Biochemist: The target is an IPT/TIG domain-containing protein from an Acidobacteriota bacterium, possibly just one domain of it: MRFTGLPLAIVLTVGCGAGNHDPKTTFGTSFTPPALMELSPHTVPVNSVPFTMTVMGANFRADAVVFWNDIPQSTRFISSTQLQVVLTDADLMQFGLAHVFVRTGGQNSNTINFDVTAQ

The starting binder is a nanobody, numbered sequentially along its chain: QVQLQESGGGLVQAGGSLRLSCAASGSISDDYMITWYRQAPGKQREWVATMFGDGRKFYASSVEGRFTLSRDNAKNTVYLQMNSLKPEDTAVYYCNLFQGFRQYWGQGTQVTVSS

Co-folded model of the target and the binder:
């Protein structure tokens, strides 16, 4: 039994409960919103070369897309807890905080900031 | 290598429609990402819309509901149908292909929306 039920309140708070209480019939969207927990790396200098960032979290589905400052990024689904994202030179040309979230199953995760530092 | 060619730009009155094409020549993988950007004179490049090889589509809030992505895989072409055009949509529109950790840019096509 992987996930059962619809515990929306648990998803938005620092979590109690794993899994859902009671499964419903299949919908076109997930009942459990994704959670974004960690970016690796979480900081690089401005004008760094393109690289692959690992995104750790929960409730990722195969349709997951990572957004960087509201722009969708090339995202590879690894598992329900891990994604890989390619950041390009265009993403890294401006120093400052980039807002990162995951959308999957029609729902958005919380946001974590990635720090593109001044050199 | 891949080359991209945008077409379908032009002059249109506000409220009108245009369809842009982004035609790719060369080898296209299954895991591609096609993105439309636009740039008005004196402004930074703005994201417009993105289509993934699996058919998922995403739109900037300023164009959602008015612009629609589609594709013809036999022609290796992605389309941007632009309806209800406004003067603020005036820009050079560029398509960008991302695959295999490489980006490819077209030369752009001008869209001018008169009031």
């Amino acid at each position: 039994m992987r996930f059962t039920g619809l515990p929306l309140a648990i998803v938005l708070t620092v979590g109690c409960g794993a899994g859902n209480h009671d499964p419903k019939t299949t919908f076109g969207t997930s009942f459990t919103p994704p959670a974004l927990m960690e970016l690796s790396p979480h900081t690089v200098p401005v004008n760094s070369v393109p690289f692959t960032m690992t995104v750790m979290g929960a409730n990722f589905r195969a349709d997951a897309v990572v957004f960087w400052n509201d722009i969708p990024q090339s995202t590879r689904f690894i598992s329900s807890t891990q994604l890989q994202v390619v950041l390009t030179d265009a993403d890294l040309m401006q120093f400052g905080l980039a807002h990162v979230f995951v959308r999957t199953g029609g729902q958005n995760s919380n946001t974590i900031n990635f720090d593109v530092t001044a050199q | 290598q891949v080359q991209l060619q945008e077409s379908g730009g032009g002059l249109v009155q506000a409220g009108g429609s245009l369809r842009l094409s982004c035609a790719a020549s060369g080898s296209i993988s299954d895991d591609y990402m096609i993105t439309w950007y636009r740039q008005a004179p004196g402004k930074q490049r703005e994201w417009v819309a993105t289509m993934f090889g699996d058919g998922r589509k995403f739109y900037a809030s300023s164009v959602e509901g008015r612009f629609t992505l589609s594709r013809d895989n036999a022609k290796n072409t992605v389309y941007l149908q632009m309806n209800s055009l406004k003067p603020e949509d005036t820009a050079v529109y560029y398509c960008n292909l991302f695959q295999g950790f490489r980006q490819y840019w077209g030369q752009g096509t001008q869209v001018t929306v008169s009031s």

Where do they meet?

Structural biologist: On a patch of target strands and loops. The nanobody's framework Trp47 and CDR2 residues Thr50, Phe52 and Phe58 gather around target Pro72, while its Arg56 reaches target Asp63. In CDR1, Met33 touches target Ser74. From CDR3, Phe98 and Phe101 lie against target Val86, and Gln103 against target Thr88. All structures and binding outcomes here are computed, and none has been measured.

Biochemist: What happens with Thr50 to Ile, Phe98 to Leu and Phe101 to Trp together?

Structural biologist: That variant ranks far worse. In the parent, meaning the best design so far, these residues contact target Pro72, Ser74 and Val86. The variant has no reliable placement on the target, and with simultaneous edits I can't single out a cause.

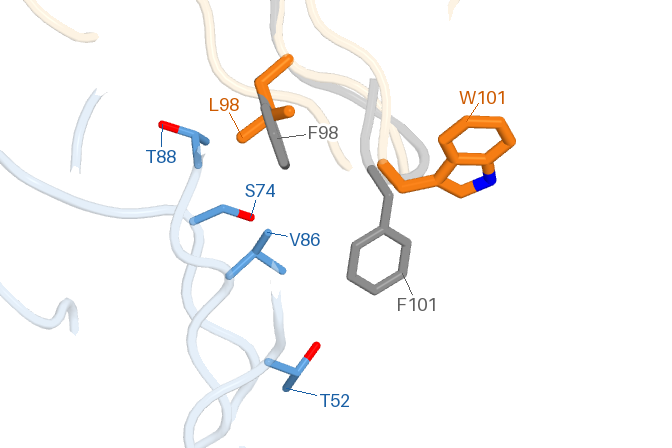
Phe101 to Trp and Phe98 to Leu, overlaid on the parent's pose near target Thr52, Ser74, Val86 and Thr88, with old side chains gray, new ones orange and target residues blue. These views use one predicted model apiece and draw its polar contacts as dashes; the text counts only contacts that most of the models share.

Biochemist: How about Arg56 to Leu, in CDR2?

Structural biologist: Predicted binding is sharply reduced. Arg56 rests against target Asp63 and hydrogen-bonds to its backbone, whereas the leucine variant finds no convincing pose. Leucine's side chain can't donate a hydrogen bond and has no positive charge to complement an aspartate, which probably explains the loss.

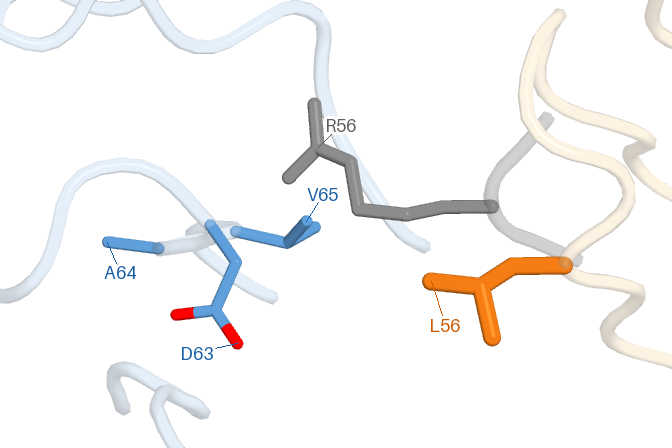
Arg56 to Leu, beside target Asp63, Ala64 and Val65.

Biochemist: And Thr50 to Leu on its own?

Structural biologist: It is strongly disfavored by the calculation. The parent's threonine sits against target Pro72, and with leucine the complex becomes uncertain. A greasy side chain might seem a good partner for proline, but I suspect there is too little room for a larger one.

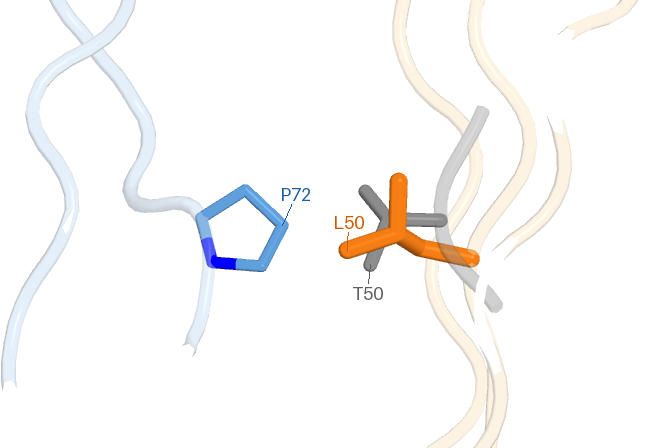
Thr50 to Leu, next to target Pro72.

Biochemist: What does Met33 to Tyr do in CDR1?

Structural biologist: That variant is less likely to bind, by the model. Methionine contacts target Ser74, and no dependable pose emerges with tyrosine. A slim, flexible chain may follow this loop more easily than a rigid ring can.

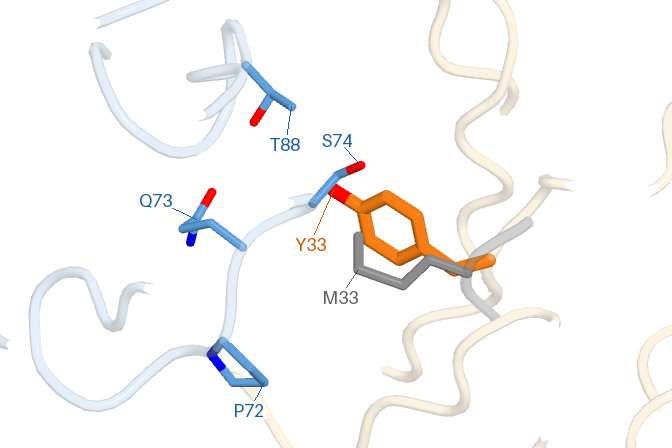
Met33 to Tyr, with target Pro72, Gln73, Ser74 and Thr88.

Biochemist: Suppose Phe101 to Trp is made alone.

Structural biologist: Predicted binding is essentially unchanged, so the parent stays. Phenylalanine touches target Val86, and tryptophan keeps that contact while extending to target Phe51 and Thr52. The spot seems to accommodate a bigger ring without rewarding it. This edit alone therefore doesn't account for the earlier combination's poor ranking.

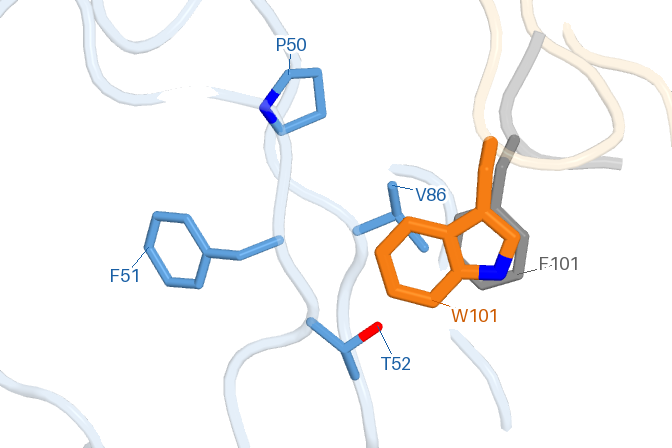
Phe101 to Trp, among target Pro50, Phe51, Thr52 and Val86.

Biochemist: What about Phe98 to Gln, also in CDR3?

Structural biologist: It ranks far better and becomes the parent. Phenylalanine lay against target Ser74 and Val86, while glutamine lies against target Thr88. The nanobody shifts, bringing its Phe101 onto target Pro50 and Phe51, and its Phe52 onto target Gln73. I infer that a slimmer, polar side chain suits the hydroxyl-bearing neighbors here and lets other residues settle in.

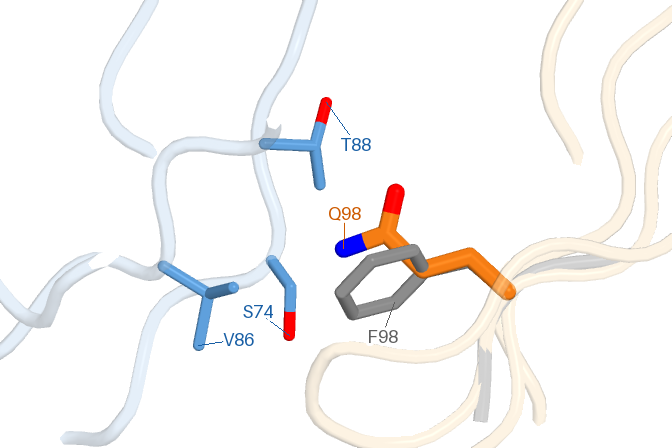
Phe98 to Gln near target Ser74, Val86 and Thr88, with the earlier binder superimposed on the variant's pose.

Biochemist: From that parent, how do Asp30 to Tyr, Arg56 to His and Phe58 to Gly fare?

Structural biologist: The calculation disfavors them heavily, and gives no trustworthy pose. Asp30, in CDR1, had no lasting target contact. Arg56 supplied the hydrogen bond to target Asp63, and Phe58 covered target Val65, Phe67 and Pro72. Histidine has less reach than arginine and glycine leaves a hydrophobic patch bare, so either could contribute, though neither is isolated here.

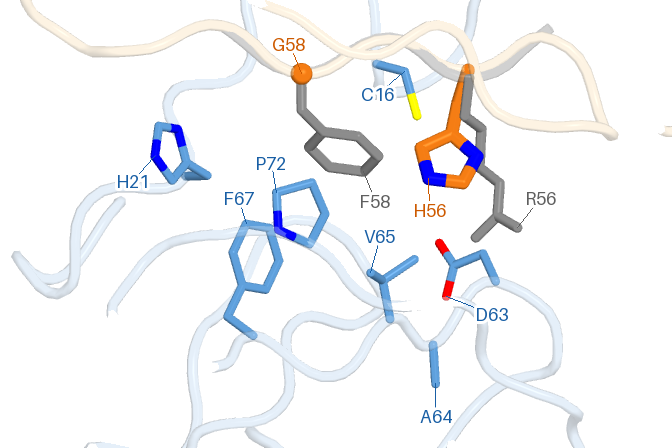
Arg56 to His and Phe58 to Gly, overlaid on the parent's pose, with target residues including Asp63, Val65, Phe67 and Pro72.

Biochemist: And Ile34 to Val, in CDR1?

Structural biologist: It ranks about level with the parent and isn't kept. The pose moves, but neither side chain holds a steady contact with the target, so trimming one carbon here appears to matter little.

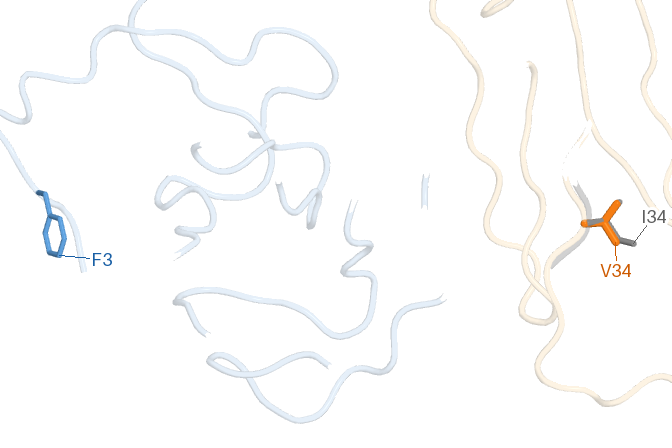
Ile34 to Val, shown with target Phe3.

Biochemist: What comes of Asp30 to Tyr, Met33 to Tyr and Gly55 to Tyr?

Structural biologist: Together they make the nanobody much less likely to bind, by the model. Of the original residues, only Met33 consistently touched the target, at Gln73 and Ser74. The variant can't be placed with confidence. That fits the earlier result for Tyr33, but the new rings at 30 in CDR1 and 55 in CDR2 may share the blame.

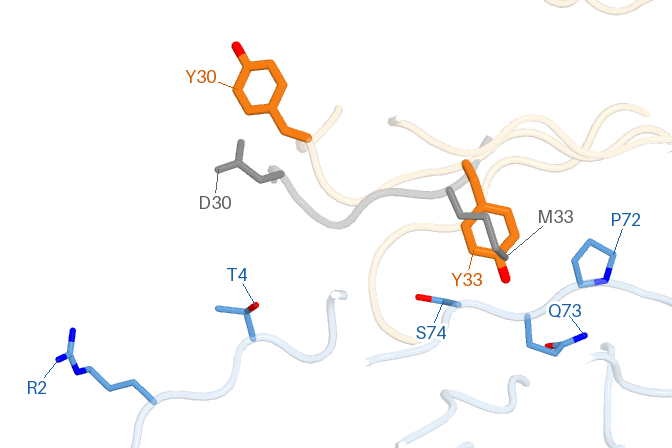
Met33 to Tyr and Asp30 to Tyr, with target Arg2, Thr4, Pro72, Gln73 and Ser74.

Biochemist: How does Phe101 to Ala compare?

Structural biologist: Predicted binding is reduced. The phenylalanine ring nestles against target Pro50, Phe51 and Val86, whereas alanine only grazes target Pro50, Val86 and Thr88 in an altered pose. Since tryptophan was tolerated, this hydrophobic patch seems to need a sizable side chain to cover it.

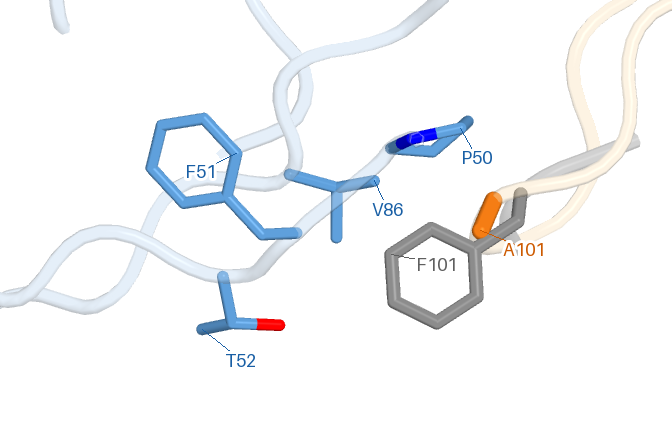
Phe101 to Ala, among target Pro50, Phe51, Thr52 and Val86.

Biochemist: What about Tyr32 to Phe, in CDR1?

Structural biologist: The ranking hardly changes, and tyrosine stays. Although the pose shifts, neither ring makes a persistent target contact, so the hydroxyl seems to add little to the modelled interface.

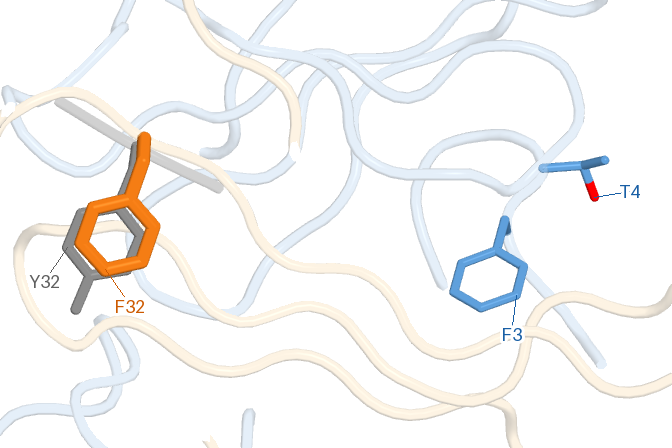
Tyr32 to Phe, shown with target Phe3 and Thr4.

Biochemist: And Tyr32 to His, Phe52 to Ile and Gln103 to Thr together?

Structural biologist: Predicted binding is improved, and all of them carry forward. His32, like the tyrosine, has no steady target contact. Phe52 lay against target Val65, Pro72 and Gln73, while isoleucine just brushes the first two. Gln103 hydrogen-bonded to target Thr88; threonine still touches that residue but bonds to target Asp89, in a helix.

As the pose adjusts, framework Trp105 reaches target Ala90 and the nanobody's Phe58 leaves target Val65. A hydroxyl is a natural partner for aspartate, but no single edit can take the credit.

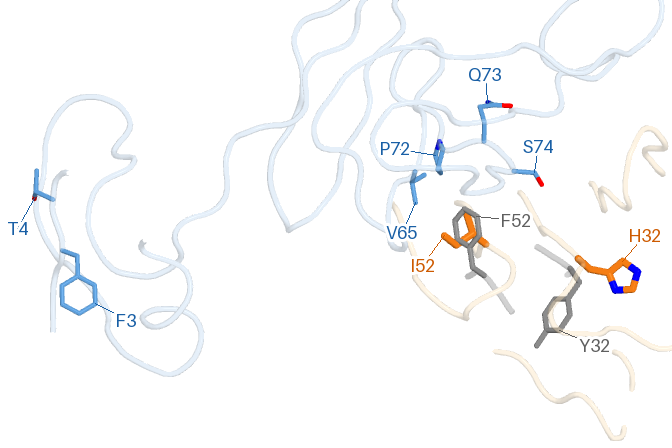
Phe52 to Ile and Tyr32 to His, with target Phe3, Thr4, Val65, Pro72, Gln73 and Ser74.

Biochemist: What happens to this parent with Arg56 to Leu, Phe58 to Met and Phe101 to Leu?

Structural biologist: It ranks much worse, with no credible pose. The edits remove the hydrogen bond to target Asp63, the ring on target Phe67 and Pro72, and the ring on target Pro50, Phe51 and Val86. Leu56 alone was very costly in the starting design, so this says little about the other replacements.

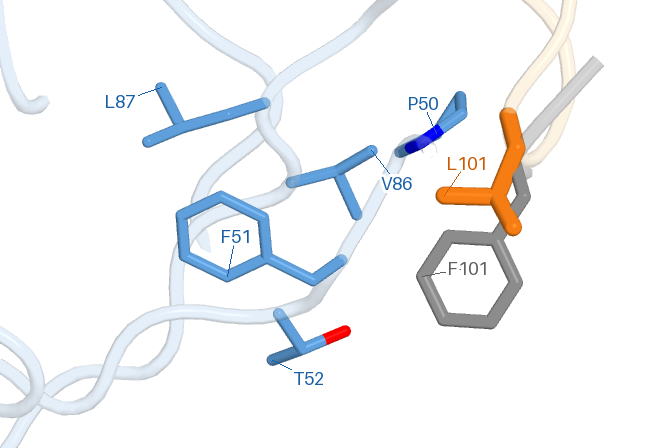
Phe101 to Leu, near target Pro50, Phe51, Thr52, Val86 and Leu87.

Biochemist: How about Thr103 to Ser, in CDR3?

Structural biologist: It is favored by the calculation and becomes the parent. Serine keeps threonine's contact with target Thr88 and its hydrogen bond to target Asp89. The gains appear elsewhere as the nanobody repositions: its Gly53 backbone hydrogen-bonds to target Ser74, its Gln98 bonds to the backbone of target Val86, and its Phe58 regains target Val65. Dropping a methyl while keeping the hydroxyl may allow a snugger fit.

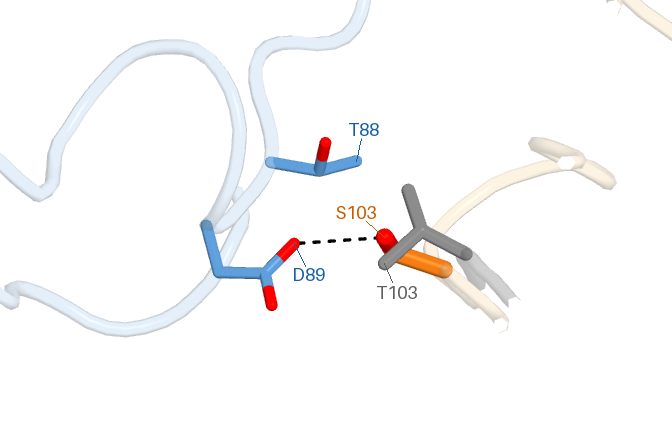
Thr103 to Ser, beside target Thr88 and Asp89.

Biochemist: And Gly53 to Pro, in CDR2?

Structural biologist: Predicted binding stays about the same, so glycine remains. Proline, which has no backbone NH, trades the hydrogen bond with target Ser74 for simple contact, and the nanobody's Phe58 slips off target Val65. The contacts don't explain why those losses cost so little.

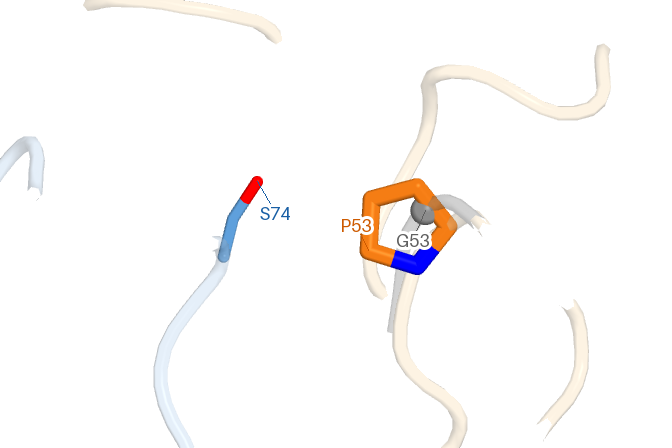
Gly53 to Pro, next to target Ser74.

Biochemist: What does Thr50 to Leu do in this parent?

Structural biologist: The variant is far less likely to bind, by the model, and is set aside. Leucine touches target Pro72 just as threonine does, but the nanobody's Phe58 loses target Val65 and Phe67, and its Ser103 loses target Thr88. The extra bulk may act as a wedge, which would fit the poor ranking of every variant that enlarges this position.

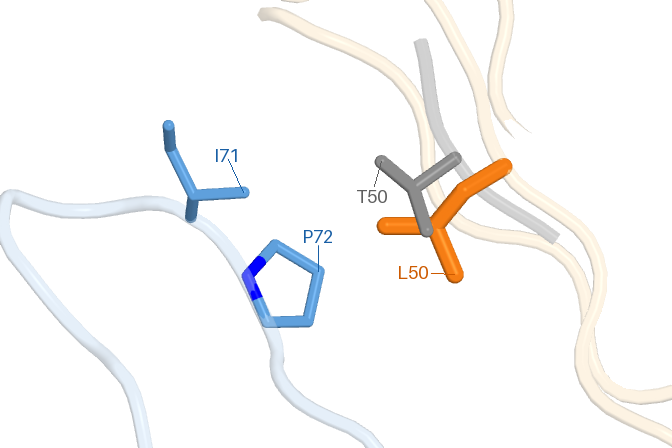
Thr50 to Leu, beside target Ile71 and Pro72.

Biochemist: Which design comes out best overall?

Structural biologist: The one carrying Tyr32 to His, Phe52 to Ile, Phe98 to Gln and Gln103 to Ser. It ranks far better than the start, and its predicted interface is confident: QVQLQESGGGLVQAGGSLRLSCAASGSISDDHMITWYRQAPGKQREWVATMIGDGRKFYASSVEGRFTLSRDNAKNTVYLQMNSLKPEDTAVYYCNLQQGFRSYWGQGTQVTVSS

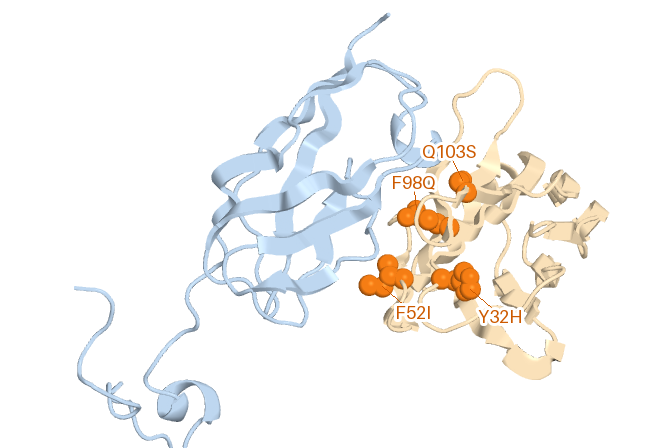
The whole final complex, with the target pale blue, the binder pale orange and side chains that differ from the start as orange spheres.

Biochemist: So what does this target want from a binder?

Structural biologist: The predictions favor hydrophobic cover in two places. Around target Pro72, the nanobody uses Trp47, Ile52 and a small Thr50, with Phe58 extending over target Val65 and Phe67. Against target Pro50, Phe51 and Val86, a large ring at binder position 101 is preferred to alanine.

Polar partners complete the modelled interface: Arg56 for target Asp63, Gln98 for the backbone of target Val86, and a small hydroxyl side chain at 103 for target Asp89, which binder Trp105 also hydrogen-bonds to. The nanobody's flexible Met33 follows target Gln73 and Ser74, while the conservative edits at its positions 32 and 34 make little difference.

On the binder, the predictions argue against extra bulk at 50, tyrosine at 33, giving up Arg56, keeping phenylalanine at 98 and stripping the ring from 101.